# Shaping a minibinder against shikimate kinase

The target is shikimate kinase from Aquificaceae, an enzyme that phosphorylates shikimate in the pathway to aromatic amino acids. The site is a helical surface where nonpolar side chains lie among polar and charged ones.

Target sequence: MLYNRVFLVGFMCSGKSTVGRELAHTLGWEFVDVDEEIQRQENNTVAGIFQEKGEAYFRNLELQVLTQLSQRNRLVISTGGGLGANPVAMELMKNKGLVVWLDIPFQEFLERCKGDENRPLLKKSLEEIQLIYQKRKEVYREAHLHLDATKDVPSIVKEIVGFLNR

Starting minibinder, 78 residues: MKKEELMKKLKEIIEKEGAKVEFFFFYKSLIGAQLIKDEERGIIYYDIDENKVEYVSTSKELKKILKKIAEKILKELQ

In silico complex, binder last:
């Protein structure tokens, strides 16, 4: 197998954690979400970290934790939408494993995230969210593998496994 | 070599090349730094046990500087 690590990038609600857990299970690998690992290391929630230490501090933790996880073998890593759209993070991930973009259309994102009032991005105007969506796509496009994440999870996992086995 | 001494030496090497350290990080045998120069960012990290340096940046100019820093790390942190 050419890769020992898979990184999942994509906009929020693209199914990164669901696909990531199923992929790791299929491969017999571990699954880690970067935000969950940050919370474990800081003994705090993401919201708490933002409130107590600020956004810049959190963004530095994202890169620090991503670098740590990139040293582990046989790991599927789910990234937050912002981290996966950080150009330096994308370069790091591409140097260390297979980067998979789980791509959903803007309208599908809106339908999937409907009613989720607790996500800070969703508190912005629709116009602002659409601009962020388009801007983030420019970085996600640098991923090695672009997958249609409107498909069912087993189909997406099968495509990734097929690519890993080439 | 102690963690604080490694950080000080790594910082000196980075700053001699005109970059600033934004933060250091440690993980097992790795010591690393995120750095900035001319608004461009990069990451460089040294594996003490493997005596190996890796770096990343989206800037071609900063990558040239990171290569020089990596060469100095390998010479000076033995």
């Amino acid at each position: 197998m050419l890769y020992n690590r898979v990184f999942l990038v994509g906009f929020m609600c693209s199914g990164k954690s669901t696909v990531g857990r199923e992929l790791a299970h299929t491969l017999g690998w571990e699954f880690v979400d970067v935000d969950e690992e940050i919370q474990r290391q800081e003994n705090n929630t993401v919201a708490g970290i933002f409130q107590e230490k600020g956004e810049a501090y959190f963004r530095n933790l994202e890169l620090q934790v991503l670098t740590q996880l990139s040293q582990r073998n046989r790991l599927v890593i789910s990234t937050g939408g912002g981290l996966g759209a950080n150009p330096v993070a994308m370069e790091l991930m591409k140097n260390k494993g297979l980067v998979v973009w789980l791509d959903i259309p803007f309208q599908e994102f809106l339908e999937r995230c409907k009613g989720d009032e607790n996500r800070p991005l969703l508190k912005k105007s629709l116009e602002e969210i659409q601009l962020i969506y388009q801007k983030r796509k420019e970085v996600y496009r640098e991923a090695h593998l672009h997958l249609d994440a409107t498909k069912d999870v087993p189909s997406i996992v099968k495509e990734i496994v097929g690519f890993l086995n080439r | 070599m102690k963690k604080e001494e490694l950080m000080k030496k790594l910082k000196e090497i980075i700053e001699k090349e005109g970059a600033k350290v934004e933060f250091f990080f440690f993980y097992k045998s790795l010591i690393g730094a995120q750095l900035i120069k001319d608004e461009e960012r990069g990451i460089i990290y040294y594996d003490i046990d493997e005596n190996k340096v890796e770096y990343v940046s989206t800037s071609k100019e900063l990558k040239k500087i990171l290569k020089k820093i990596a060469e100095k790390i390998l010479k000076e942190l033995q």

All structures and binding effects described here are computed, and none has been measured.

The binder meets the target's helices mainly through four strands and a loop. Each variant makes one mutation in the parent sequence, meaning the best design so far, and only improvements are carried forward.

## 1. Y45F

What happens when binder Tyr45, on strand 3, loses its hydroxyl? Predicted binding is reduced with Y45F. Both rings rest against target Thr67 and Leu92, so the contacts do not explain the difference.

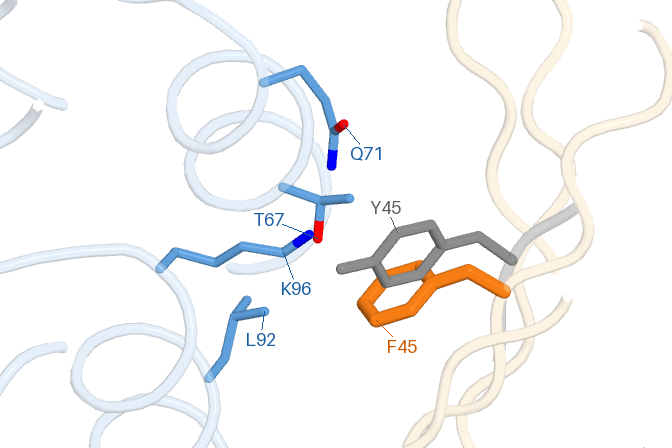
Y45F, with the old side chain in gray, the new one in orange, and target Thr67, Gln71, Leu92 and Lys96 in blue. Here and below, any dashes link polar atoms that lie close in one sampled model; only those that persist from model to model count as bonds in the text.

## 2. F23E

How does glutamate fare in place of binder Phe23, on strand 1? The F23E variant is expected to be a weaker binder. The ring lies against target Asn60, whereas glutamate only grazes target Gln64. Binder Gln34 picks up Asn60, hydrogen bonding to its backbone, but this may not offset placing an unpaired charge at the interface.

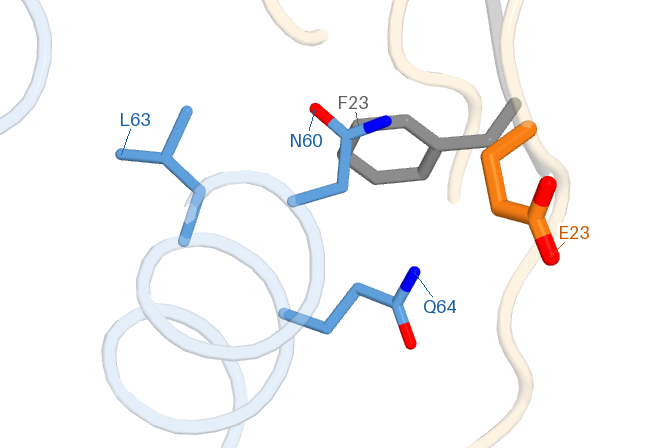
F23E beside target Asn60, Leu63 and Gln64.

## 3. Y45Q

What if binder Tyr45 becomes glutamine, which is polar but has no ring? Y45Q is predicted to be deleterious. Glutamine keeps target Thr67 but loses Leu92, suggesting that covering this leucine matters.

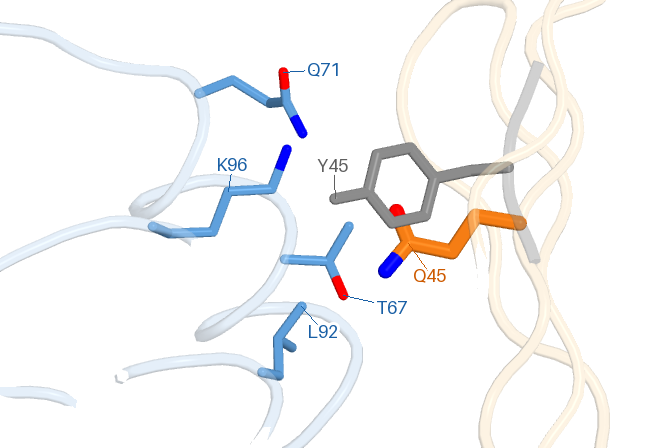
Y45Q with target Thr67, Gln71, Leu92 and Lys96.

## 4. T58P

What does proline do in place of Thr58, in a binder loop? T58P is predicted to boost binding greatly, and it joins the parent sequence. Threonine touches only target Pro87, while proline also reaches Val88 and Glu91. Elsewhere, target Leu63 trades binder Ile43 for Phe23, and binder Val56 gains target Asn95. Proline restricts the backbone, so it may steady the loop as well as supplying nonpolar surface.

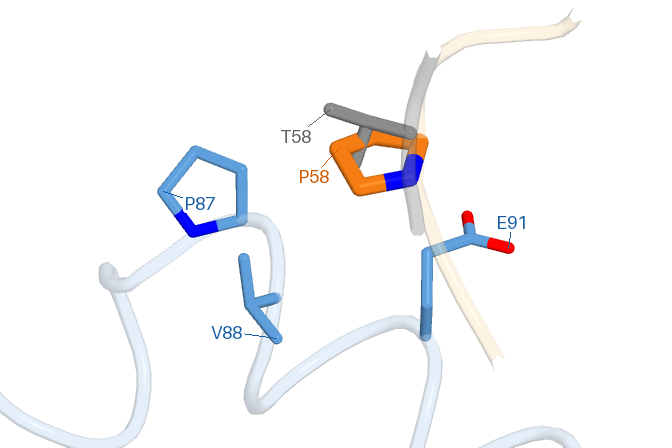
T58P next to target Pro87, Val88 and Glu91.

## 5. Y27N

How does asparagine compare with binder Tyr27, on strand 1? Y27N is predicted to diminish binding. Tyrosine spans target Gln68 and Gln71, but asparagine hardly meets even Gln68. It is probably too short to replace the broad surface that a ring offers these glutamines.

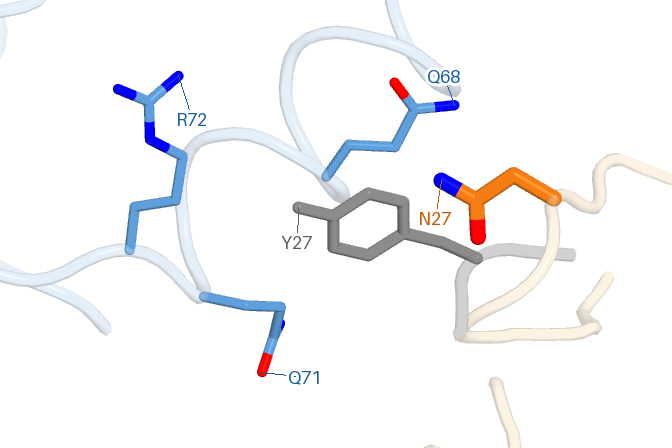
Y27N near target Gln68, Gln71 and Arg72.

## 6. Y45F

With Pro58 in the binder, what does Y45F do now? Predicted binding is again reduced. In this parent sequence, binder Tyr45 contacts target Thr67, and phenylalanine touches Leu92 as well. An added contact is thus no guarantee of improvement, and the preference for the hydroxyl remains unexplained.

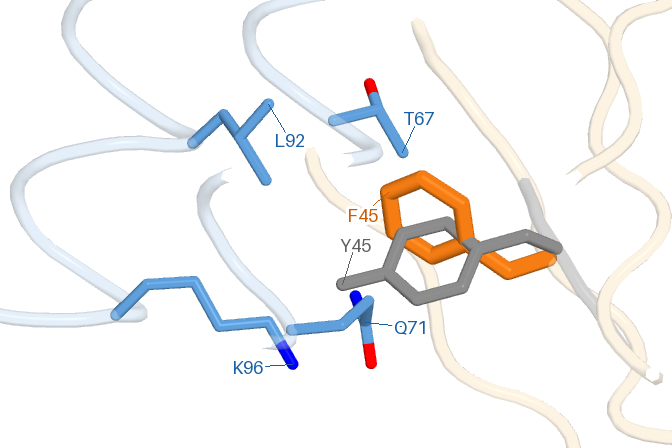
Y45F among target Thr67, Gln71, Leu92 and Lys96.

## 7. F25L

What follows when binder Phe25, on strand 1, becomes leucine? F25L is expected to give a weaker binder. Leucine retains target Gln64 but loses Thr67, which also slips away from binder Tyr45. The larger ring may help organize the packing around that threonine.

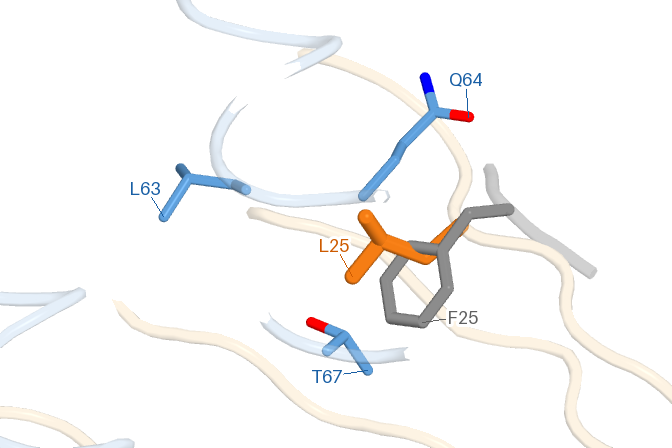
F25L facing target Leu63, Gln64 and Thr67.

## 8. I43L

What comes of swapping binder Ile43, on strand 3, for its isomer leucine? Predicted binding is improved, and I43L is carried forward. Isoleucine touches target Val88, whereas leucine meets Leu63 and Leu92. Binder Gln34 also gains target Leu63, and binder Tyr45 regains target Leu92. Moving the branch point outward seems to fit the two target leucines better without adding bulk.

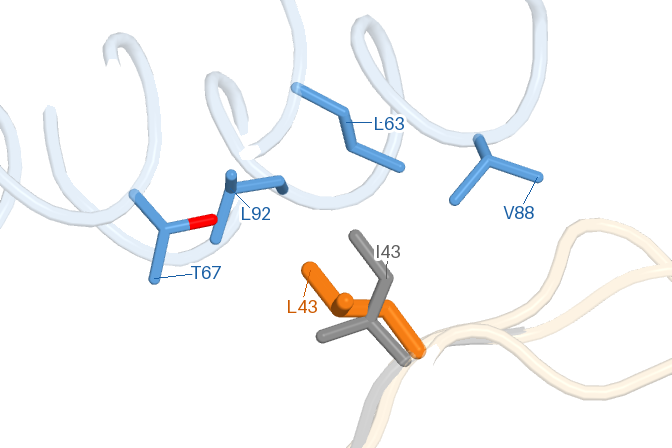
I43L with target Leu63, Thr67, Val88 and Leu92.

## 9. P58T

What if binder Pro58 now returns to threonine? P58T is predicted to be strongly deleterious. Target Pro87 and Glu91 stay in contact, but Val88 is lost. This supports the idea that proline contributes nonpolar packing, loop rigidity or both.

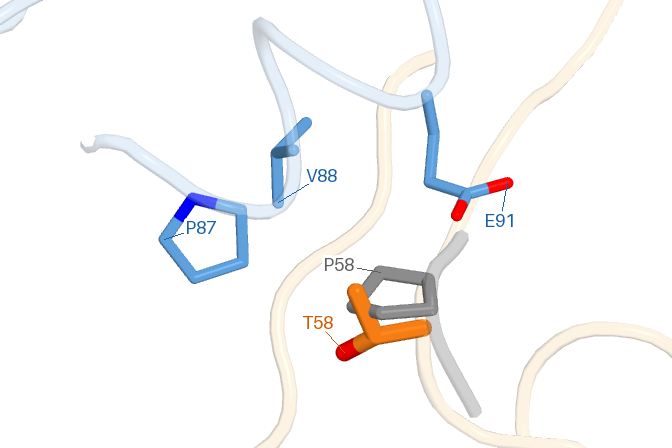
P58T beside target Pro87, Val88 and Glu91.

## 10. V56A

What is the effect of trimming binder Val56, on strand 4, to alanine? Predicted binding is essentially unchanged by V56A, and the parent sequence keeps valine. Alanine still touches target Glu91 and Leu92 while giving up Asn95, so that last contact appears to contribute little.

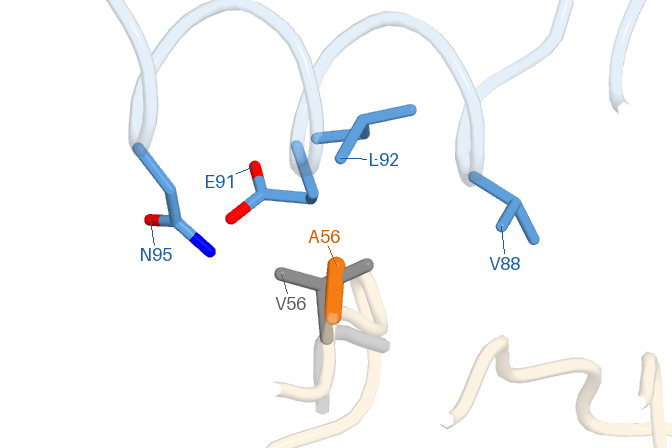
V56A near target Val88, Glu91, Leu92 and Asn95.

## 11. V56E

And if binder Val56 becomes glutamate? The V56E variant is expected to be a much weaker binder. Glutamate keeps target Leu92 and Asn95, adding a hydrogen bond to the latter, but loses Glu91, which forms a salt bridge with binder Lys63. The cost of a negative charge beside nonpolar Leu92 and near acidic Glu91 plausibly outweighs both gains.

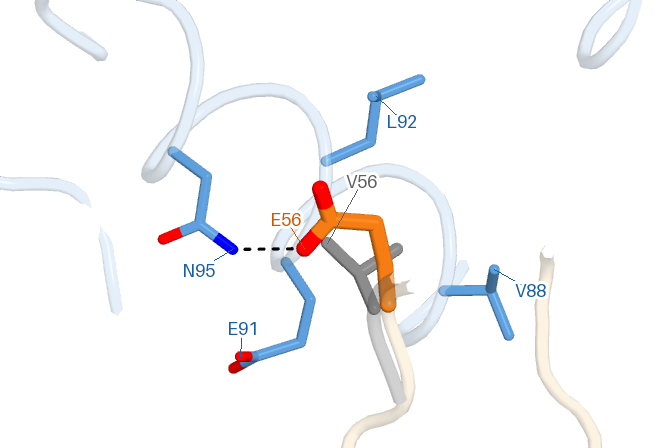
V56E with target Val88, Glu91, Leu92 and Asn95.

## 12. F23A

What happens when binder Phe23 shrinks to alanine? F23A is predicted to be beneficial and enters the parent sequence. Alanine keeps target Asn60 but releases Leu63 and Gln64, while binder Gln34 now touches Asn60 and hydrogen bonds to Gln64. Farther away, binder Lys63 pairs with target Glu91, and binder Val56 loses target Asn95. Removing the ring may give Gln34 room without introducing the charge that F23E brings.

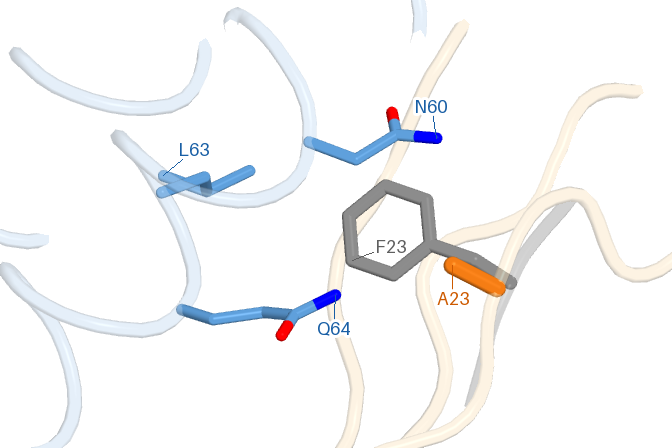
F23A facing target Asn60, Leu63 and Gln64.

## 13. S57R

How does arginine fare at Ser57, in the binder's loop? S57R is predicted to diminish binding sharply. Serine only brushes target Glu91, and the variant cannot be placed reliably on the target, so contacts offer no explanation.

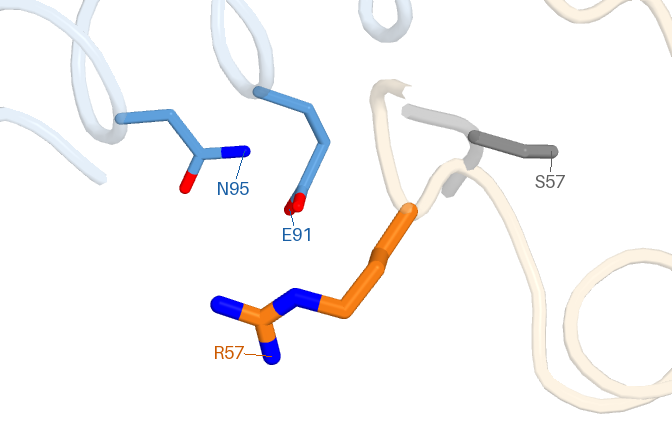
S57R laid onto the parent sequence's pose, with target Glu91 and Asn95.

## 14. Y45R

What does arginine do in place of binder Tyr45? With Y45R, predicted binding is greatly reduced. Tyrosine sits against target Thr67 and Leu92, but the variant's binding arrangement is too uncertain to read. A flexible, charged side chain may be a poor substitute for a ring beside leucine.

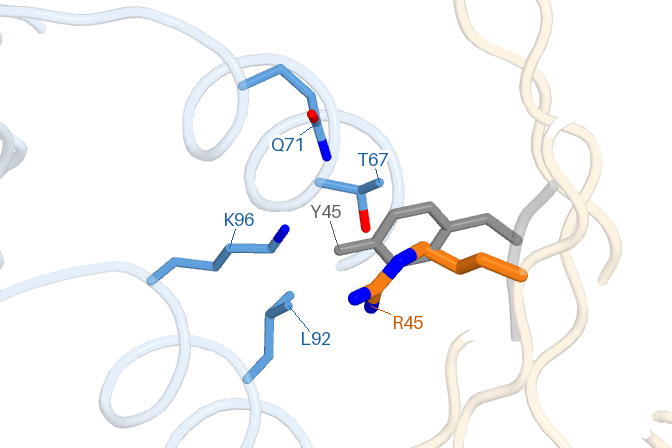
Y45R with target Thr67, Gln71, Leu92 and Lys96.

## 15. L43Y

What if binder Leu43 grows into tyrosine? L43Y is predicted to be highly deleterious. Tyrosine keeps target Leu92 and both touches and hydrogen bonds to Thr67, but loses Leu63. The hydrogen bond from binder Gln34 to target Gln64 also disappears. The ring may be too bulky for the space that leucine fills.

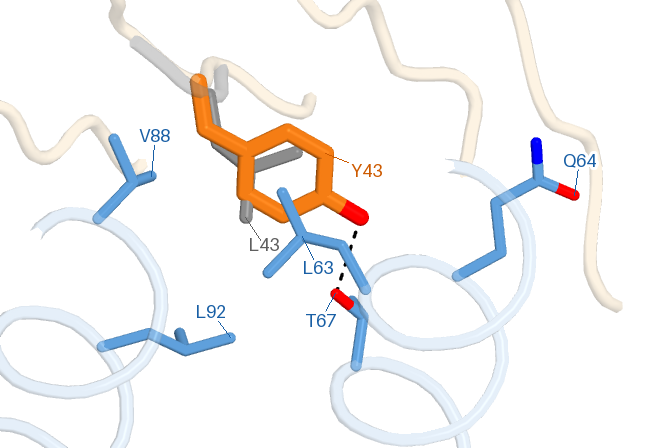
L43Y among target Leu63, Gln64, Thr67, Val88 and Leu92.

## 16. E54R

What follows when binder Glu54, on strand 4, becomes arginine? E54R is expected to make a weaker binder. A salt bridge with target Lys96 gives way to neighboring positive charges, which probably repel. Binder Gln34 also loses its hydrogen bond to target Gln64.

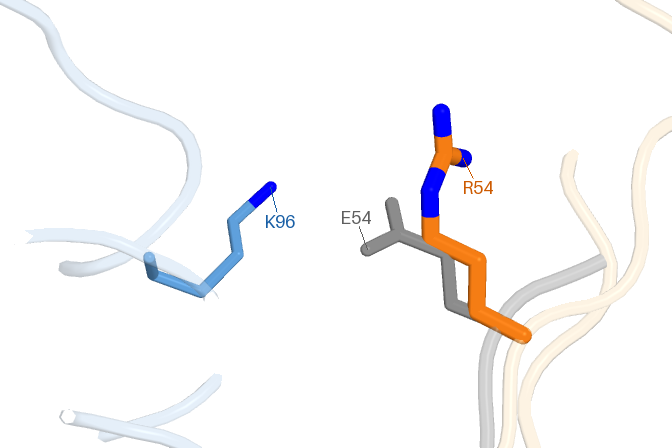
E54R beside target Lys96.

## What this target wants from a binder

The best design carries F23A/I43L/T58P and is expected to be a much stronger binder than the starting sequence, with a confidently modelled interface.

Final sequence: MKKEELMKKLKEIIEKEGAKVEAFFFYKSLIGAQLIKDEERGLIYYDIDENKVEYVSPSKELKKILKKIAEKILKELQ

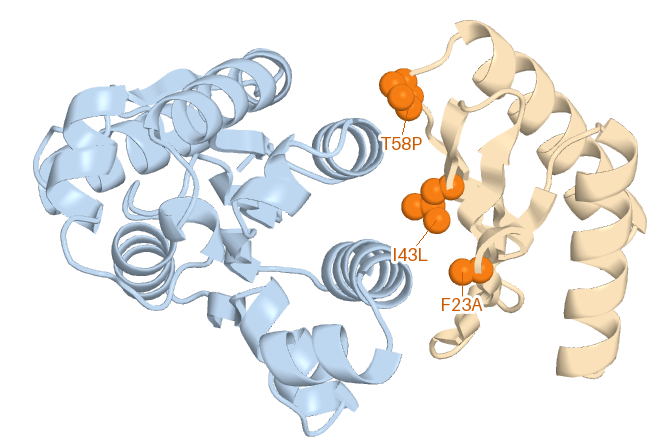
The whole final complex, with the target in pale blue, the binder in pale orange and the F23A/I43L/T58P side chains as orange spheres.

At the target's nonpolar patch, the predictions favor closely fitted shapes: binder Leu43 against target Leu63 and Leu92, and binder Pro58 against target Pro87 and Val88. Binder position 56 suits a small nonpolar side chain, either valine or alanine.

Aromatic rings are preferred at binder Phe25 and Tyr27, which together cover target Gln64, Thr67, Gln68 and Gln71. At binder position 45, over target Thr67 and Leu92, tyrosine is favored above every replacement tried, even phenylalanine. Binder position 23 does better with alanine, perhaps because it lets binder Gln34 hydrogen bond to target Gln64. Opposite target Lys96, the predictions favor acidic Glu54 on the binder.

They argue against glutamate at binder positions 23 and 56, arginine at 45, 54 and 57, smaller replacements for the rings at 25, 27 and 45, and tyrosine at 43. On this surface, a new hydrogen bond is not predicted to make up for a misplaced charge or a poorer fit.